# A nanobody against an archaeal NusA-like factor

A tyrosine on a target loop is the landmark of this site, lying near a β-strand and a helical surface of mixed aliphatic and charged residues. The target is an archaeal NusA-like transcription termination signal-binding factor, possibly a single domain of it, and the binder is a 118-residue nanobody.

Target: MVVIDNEIIGYINLFEKHTRVTVKDCFIEDNTLVFLIPHGYIKKALGPMGKNIKRLSSMFKKNIKVIGFSDVPEKFLSNLIYPVKAKEIKLEGNDIVIVTHNVRDKGQVFGRDKTNLKRIQSLFSKYFPELKIRLE

Starting nanobody: QVQLQESGGGLVQPGGSLRLSCAASGSLSNSDSMGWYRQVPGKERELVATIYRNDTTRFADSARGRFTISRGNAKNTVYLQMNNLKPEDTAVYYCWSMSVGPVILITWGQGTQVTVSS

The two are predicted to dock like this:
């Protein structure tokens, strides 16, 4: 679900002004401000010694997550589950399957009451609606 | 996701010392930098001290020579030792961390109050 309001527009404008990177999407998830940008621009958004993102974070007074978008679905999903690192992400027909290393990682991807997985599915489905996420 | 929890704040007389601690709920081994900001009501958050992955440190001018920043042995904790405290050091102190990879993640703690009062 895309939520567009004046506050979100303001965050986008400041992010783009300070980083010179175009924002693909922006939303608030709990107390975290999430920016989706093209994957190749993560380093540019960060700036020297993290200067850009540090400044934005102190201005917004929120946790910040900057996620790289990729039109390769395995890569994008890998970014969405960060900091969990999957053993493998693979396509099986209309499924995209996350294979975790252990039960702890699997639990972190699910989140309490599957809330984290639901958030990941919502964002992922916006760009890859034909693929269903399955977690092993 | 890493969560940060500060402790060690409180009331102290001018010239006194406090040690702030920041405990993380996960591993900090992949953090590129960690540190402390502080905020006086009505003002922007101000950087106080940073410790980088290679243990290099940086300090704001107001903290230089009076404060030190270090990592705990367990690598899940960062400390800010504050000596010779002054009334102008009164603020809410926030721990923060930044990790960089395919995702940039910045996490703030909830803050701990430091009050320096004669």
């Amino acid at each position: 679900m895309v939520v567009i309001d004046n506050e979100i527009i303001g965050y986008i404008n400041l992010f783009e002004k300070h980083t010179r990177v175009t924002v693909k999407d922006c939303f608030i998830e709990d107390n975290t401000l999430v920016f989706l940008i093209p994957h190749g621009y993560i380093k540019k958004a960060l700036g020297p010694m993290g200067k850009n993102i540090k400044r934005l974070s102190s201005m917004f007074k929120k946790n910040i997550k900057v996620i790289g978008f990729s039109d390769v679905p395995e890569k994008f999903l890998s970014n969405l589950i960060y900091p969990v690192k999957a053993k493998e992400i693979k396509l099986e027909g209309n499924d995209i399957v996350i294979v975790t290393h252990n039960v702890r990682d699997k639990g972190q991807v699910f989140g309490r009451d599957k809330t984290n997985l639901k958030r990941i599915q919502s964002l992922f489905s916006k760009y890859f609606p034909e693929l269903k996420i399955r977690l092993e | 996701q890493v969560q940060l929890q500060e402790s060690g704040g409180g009331l102290v007389q001018p010239g006194g010392s406090l040690r702030l601690s920041c405990a993380a709920s996960g591993s900090l081994s992949n953090s590129d930098s960690m540190g402390w900001y502080r905020q006086v009501p009505g003002k922007e958050r101000e950087l106080v001290a940073t410790i980088y992955r290679n243990d290099t440190t940086r300090f704001a001018d107001s903290a230089r020579g009076r404060f030190t920043i270090s990592r705990g042995n367990a690598k899940n904790t960062v400390y800010l030792q504050m000596n010779n405290l002054k009334p102008e050091d009164t603020a809410v102190y926030y721990c923060w961390s930044m990790s960089v990879g395919p995702v940039i993640l910045i996490t703030w703690g909830q803050g701990t109050q430091v009050t320096v009062s004669s």

Numbering runs sequentially along each chain, without an antibody scheme. Every structure and binding verdict here is computed, not measured.

At the start, the binder's CDR3 runs along the target strand, with Ile104 and Ile106 making backbone hydrogen bonds to target Val66 and Ile64. That tyrosine, target Tyr82, meets binder Pro102 and Val103. Each variant is built on the incumbent, the best design so far, and compared with it.

## p.Ile104Phe

With p.Ile104Phe in CDR3, predicted binding is reduced. Isoleucine sits among target Ile42, Leu46, Ile53 and Val66. Phenylalanine keeps the backbone bond but loses Ile53, while binder Met98 leaves target Leu46. A flat ring probably fits this aliphatic cluster less well than a branched chain.

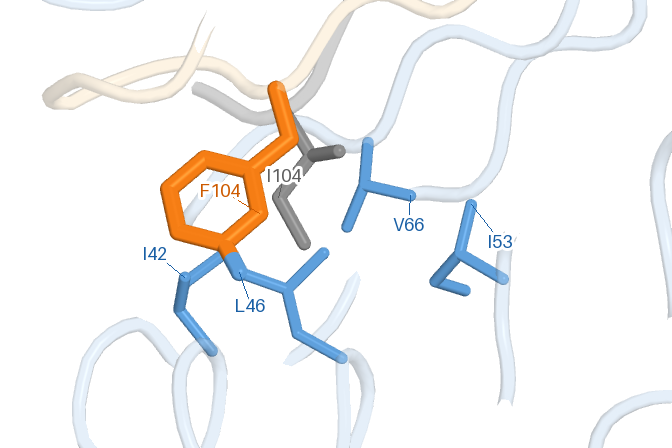
Close-up of p.Ile104Phe by target Ile42, Leu46, Ile53 and Val66, with the old side chain gray, the new one orange and target residues blue. Dashes in these pictures mark polar contacts in a single prediction; the description keeps to bonds found in a majority of the models.

## p.Ser99Leu and p.Val103Thr

The CDR3 pair p.Ser99Leu and p.Val103Thr ranks better and becomes the incumbent. Leucine rests against target Tyr82, which serine only grazed. Threonine retains valine's contacts with target Lys65, Ile67 and Tyr82, and exchanges packing on Asn79 for a hydrogen bond to its backbone. Binder Ser27 and Leu105 also reach target Pro83. This variant alone cannot divide the credit.

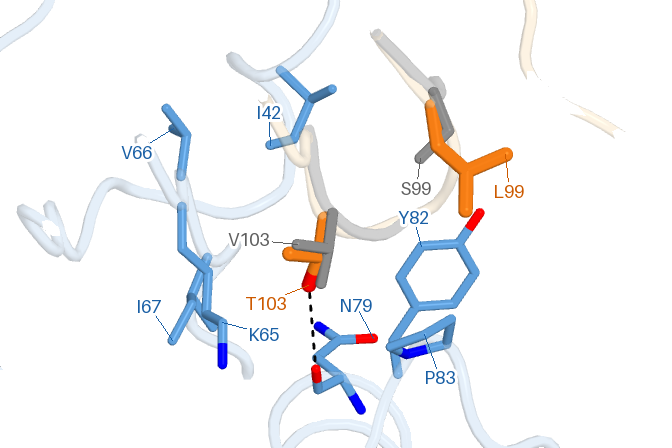
The mutations p.Ser99Leu and p.Val103Thr near target Ile67, Asn79, Tyr82 and Pro83.

## p.Pro102Gly

Predicted binding is essentially unchanged by p.Pro102Gly in CDR3, so the incumbent stays. Proline's contact with target Tyr82 goes, but the backbone bond to target Gly68 survives. The ring appears dispensable here.

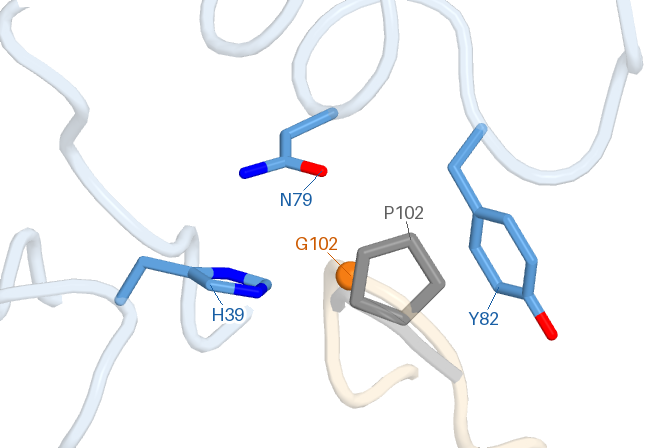
Close-up of p.Pro102Gly with target His39, Asn79 and Tyr82.

## p.Gly101Arg

A large predicted loss follows p.Gly101Arg in CDR3. Glycine skims target Ile42 and Tyr82; arginine hydrogen-bonds to Tyr82 through its backbone, with no steady partner for its charge. Binder Trp96 loses its bond to target Ser57, and binder Leu105 leaves target Pro83. The loop may need glycine's small size or conformational freedom.

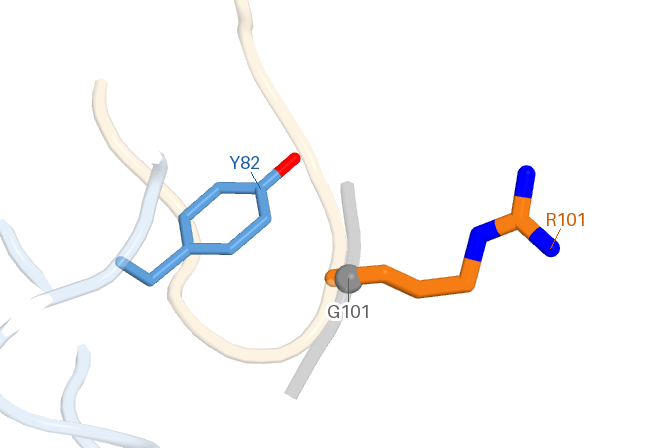
The mutation p.Gly101Arg beside target Tyr82.

## p.Ile106Tyr

The CDR3 mutation p.Ile106Tyr ranks about level and is not kept. Tyrosine preserves the backbone bond to target Ile64 and contact with Ile53, trading packing on Ile64 for the helical Lys54 and Ser57. Elsewhere, binder Met98 gains contacts while Arg45, Trp96 and Trp108 lose some, and these shifts may cancel.

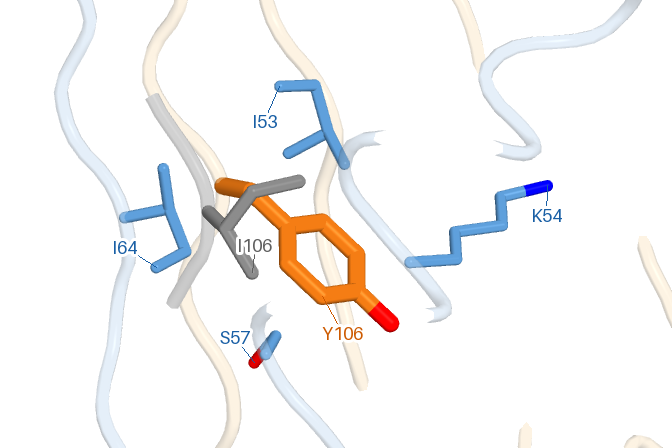
Close-up of p.Ile106Tyr with target Ile53, Lys54, Ser57 and Ile64.

## p.Asp32Tyr

The modelled interaction gets stronger with p.Asp32Tyr in CDR1, giving a new incumbent. Aspartate has no stable target contact, whereas tyrosine lies against target Leu46 and Met49. Binder Tyr52 also gains a hydrogen bond to the backbone of Met49. Covering this hydrophobic patch plausibly outweighs the contacts lost by binder Ser27, Leu99 and Thr103.

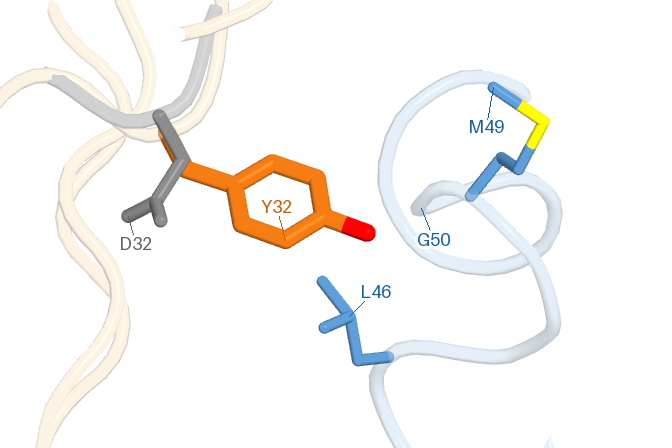
The mutation p.Asp32Tyr beside target Leu46, Met49 and Gly50.

## p.Thr103Val

Reverting in CDR3 with p.Thr103Val ranks worse. Valine packs against target Lys65 and Asn79 as well as Ile67 and Tyr82, but cannot hydrogen-bond to the Asn79 backbone. Binder Pro102 also loses its bond to target Gly68. Since the two side chains are similar in shape, the hydroxyl is probably what counts, and Thr103 stays.

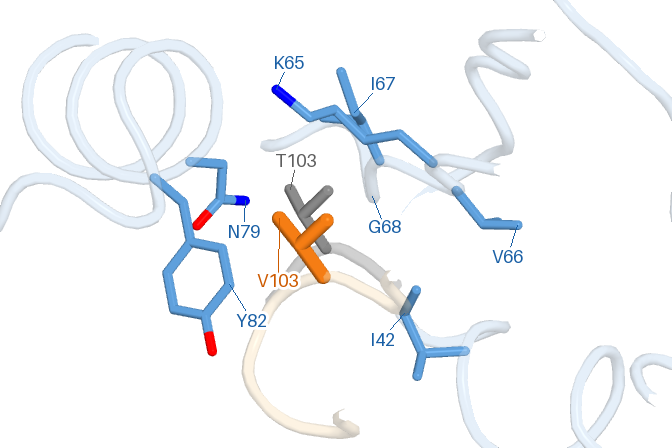
Close-up of p.Thr103Val with target Lys65, Ile67, Gly68, Asn79 and Tyr82.

## p.Leu105Ile

With p.Leu105Ile in CDR3, predicted binding holds steady. Isoleucine keeps leucine's contacts with target Lys65 and Tyr82 but misses Pro83, apparently at little cost. The incumbent keeps leucine.

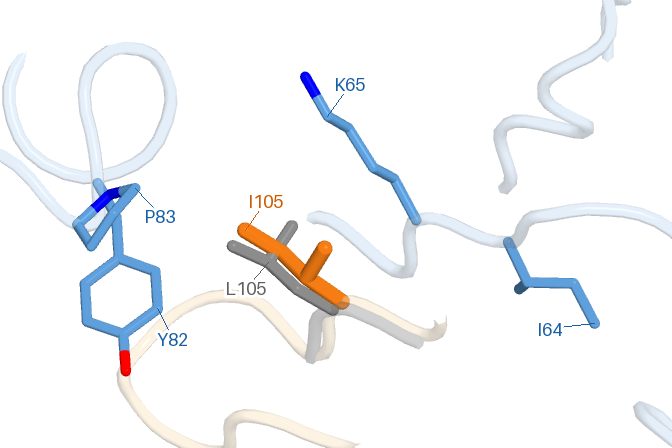
The mutation p.Leu105Ile near target Lys65, Tyr82 and Pro83.

## p.Tyr52Phe and p.Leu99Pro

Combining p.Tyr52Phe in CDR2 with p.Leu99Pro in CDR3 makes the modelled interaction much weaker. Phenylalanine still touches target Met49, but lacks tyrosine's hydrogen bonds to its backbone and to target Lys54. Proline packs on target Tyr82, which leucine now only brushes, yet it also constrains the loop backbone. Either mutation, or both, could be responsible.

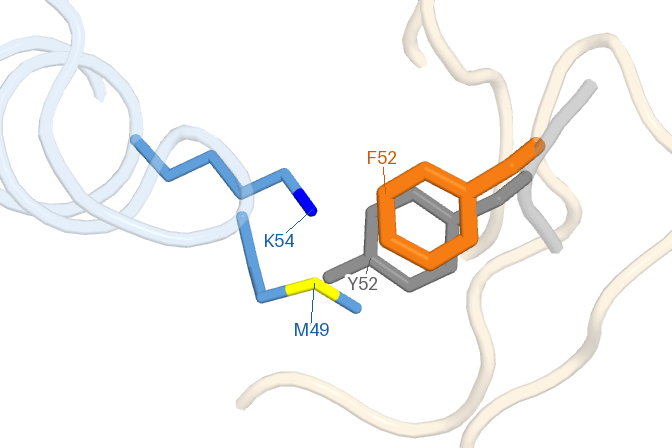
Close-up of p.Tyr52Phe with target Met49 and Lys54.

## p.Leu105Tyr

No clear predicted gain or loss comes from p.Leu105Tyr in CDR3, and it is set aside. Tyrosine matches leucine's contacts with target Lys65, Tyr82 and Pro83 and adds a hydrogen bond to the Tyr82 backbone. That bond may only repay the cost of shedding water from the hydroxyl.

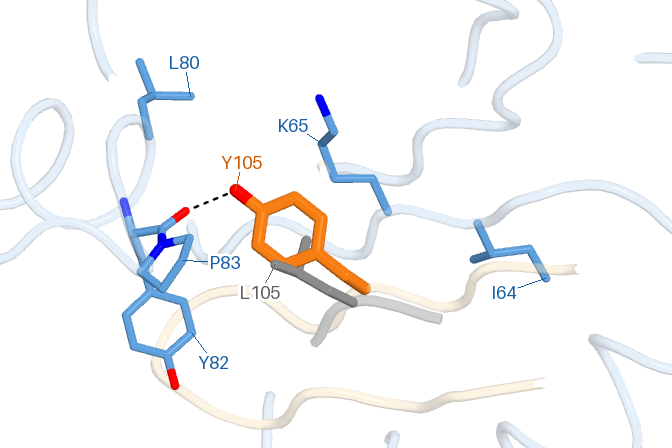
The mutation p.Leu105Tyr near target Lys65, Leu80, Tyr82 and Pro83.

## p.Tyr52Ile and p.Ile106Lys

The pairing of p.Tyr52Ile in CDR2 and p.Ile106Lys in CDR3 ranks far worse. No reliable pose emerges, so the new contacts are unknown. Isoleucine cannot supply tyrosine's hydrogen bonds to target Met49 and Lys54, and lysine brings charge to a position that faced target Ile53 and Ile64. Both are plausible liabilities, but neither is isolated.

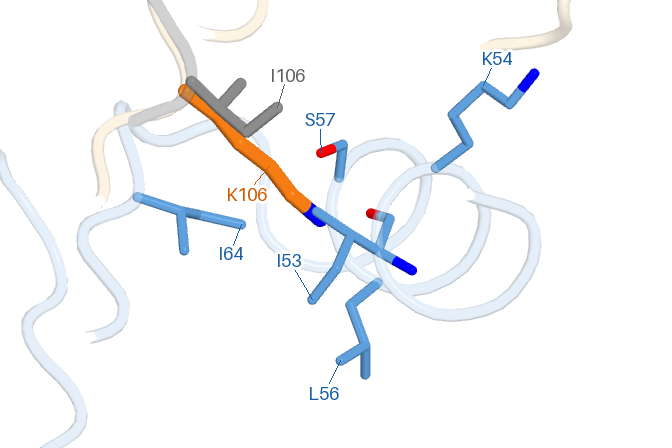
The mutation p.Ile106Lys, laid onto the earlier design's pose, with target Ile53, Lys54, Ser57 and Ile64.

## p.Gly101Tyr

Predicted binding is reduced by p.Gly101Tyr in CDR3. The ring reaches target Ile42, Lys43 and Leu46, and the backbone bonds to target Tyr82, far more contact than glycine makes. However, binder Pro102 loses its backbone bond to target Gly68. As with arginine, a bulky side chain seems to unsettle the loop.

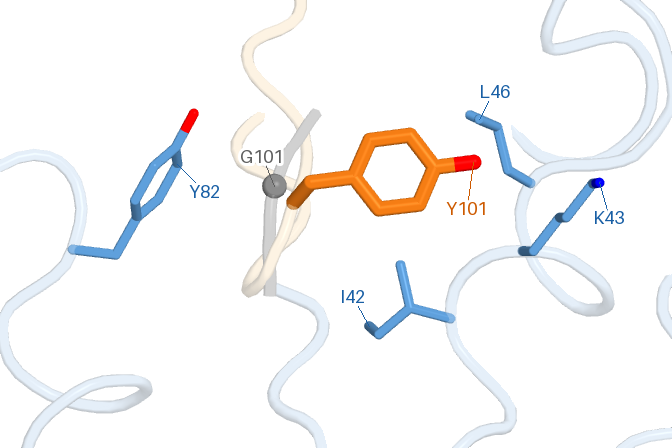
Close-up of p.Gly101Tyr with target Ile42, Lys43, Leu46 and Tyr82.

## p.Ile104Tyr

In CDR3, p.Ile104Tyr brings a large predicted loss. Tyrosine retains isoleucine's partners and adds a hydrogen bond to the backbone of target Ile42. Around it, though, binder Tyr32 and Val100 leave target Leu46, and binder Tyr52 loses its bond to target Met49. Like phenylalanine, the ring appears to fit at its neighbours' expense.

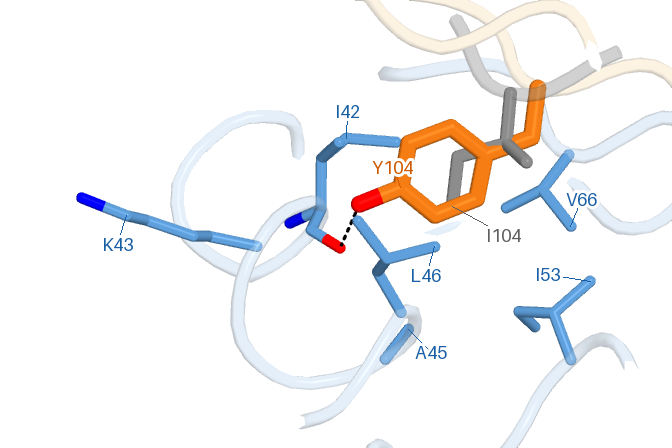
The mutation p.Ile104Tyr among target Ile42, Leu46, Ile53 and Val66.

## p.Tyr32Ile and p.Ile104Thr

Together, p.Tyr32Ile in CDR1 and p.Ile104Thr in CDR3 sharply reduce predicted binding. Ile32 fails to hold target Leu46 and Met49. Thr104 keeps the backbone bond to target Val66 but packs only against Leu46, and binder Tyr52 loses its hydrogen bonds. Both smaller side chains probably leave hydrophobic surface uncovered, though their shares are unknown.

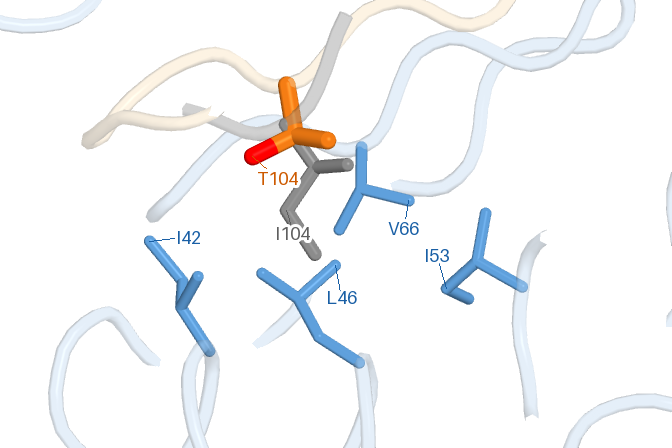
Close-up of p.Ile104Thr with target Ile42, Leu46, Ile53 and Val66.

## p.Pro102Gly with Tyr32 present

On this background, p.Pro102Gly in CDR3 improves predicted binding and is carried forward. Glycine gives up proline's contacts with target Asn79 and Tyr82 while keeping the backbone bond to Gly68. Binder Leu99 settles on target Tyr82, and framework Leu47 reaches target Lys54. Flexibility may help the loop seat itself, but the contacts do not explain why the same mutation was neutral before p.Asp32Tyr.

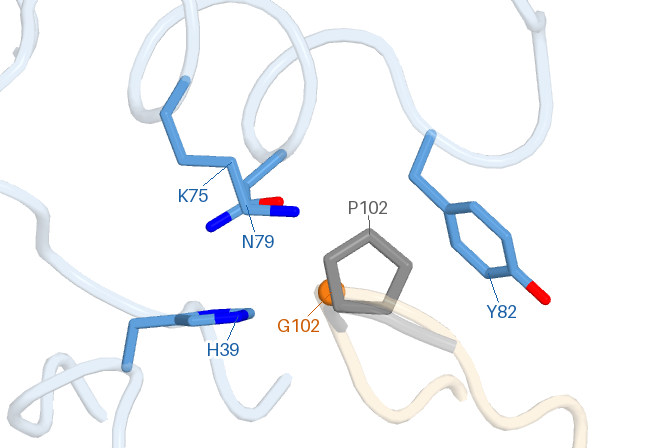
The mutation p.Pro102Gly near target His39, Lys75, Asn79 and Tyr82.

## p.Met98Leu

The modelled interaction becomes much weaker with p.Met98Leu in CDR3. Methionine spans target Leu46 and Ile53, while leucine reaches only Leu46. In the framework, Glu44 loses its salt bridge with target Arg55 and its contact with Met59, and Arg45 loses a backbone bond to target Ser58. The shorter, branched side chain may shift how the whole nanobody sits.

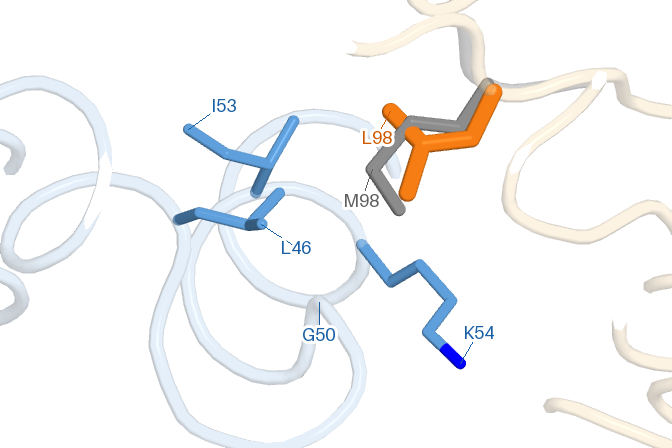
Close-up of p.Met98Leu with target Leu46, Gly50, Ile53 and Lys54.

## What the target wants

The best design carries p.Asp32Tyr, p.Ser99Leu, p.Pro102Gly and p.Val103Thr. It ranks far better than the start, with a confidently predicted interface.

Final nanobody: QVQLQESGGGLVQPGGSLRLSCAASGSLSNSYSMGWYRQVPGKERELVATIYRNDTTRFADSARGRFTISRGNAKNTVYLQMNNLKPEDTAVYYCWSMLVGGTILITWGQGTQVTVSS

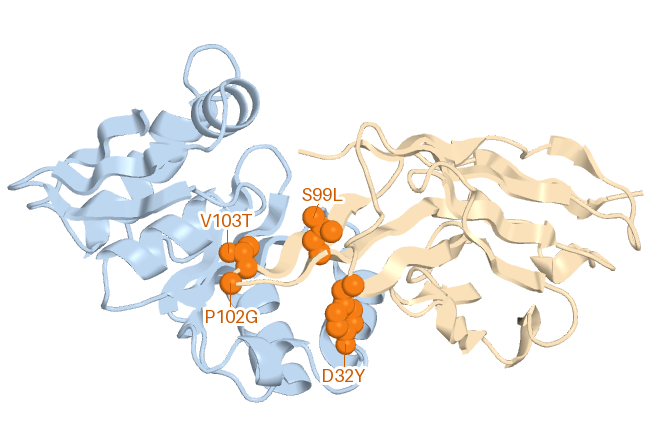
The final complex, with the target pale blue, the binder pale orange and side chains that differ from the start as orange spheres.

The predictions favor a CDR3 whose backbone pairs with target Gly68, Val66 and Ile64 through binder positions 102, 104 and 106. They prefer branched, aliphatic Ile104 and long, flexible Met98 against the hydrophobic cluster around target Leu46 and Ile53, with aromatic Tyr32 covering Leu46 and Met49. Thr103 supplies a hydroxyl for the target Asn79 backbone. Glycine suits binder position 101 and, with Tyr32 present, 102. Binder Leu99 and Tyr52 are reasonable to keep, though neither is tested alone, as are the framework contacts along the target helix.

Binder positions 105 and 106 accept large aliphatic residues or tyrosine with little predicted change. The models argue against rings at 104, bulk at 101 and leucine at 98, and less certainly against charge at 106 or losing the hydroxyl at 52. An added contact is a poor trade in these predictions when it displaces the ones around it.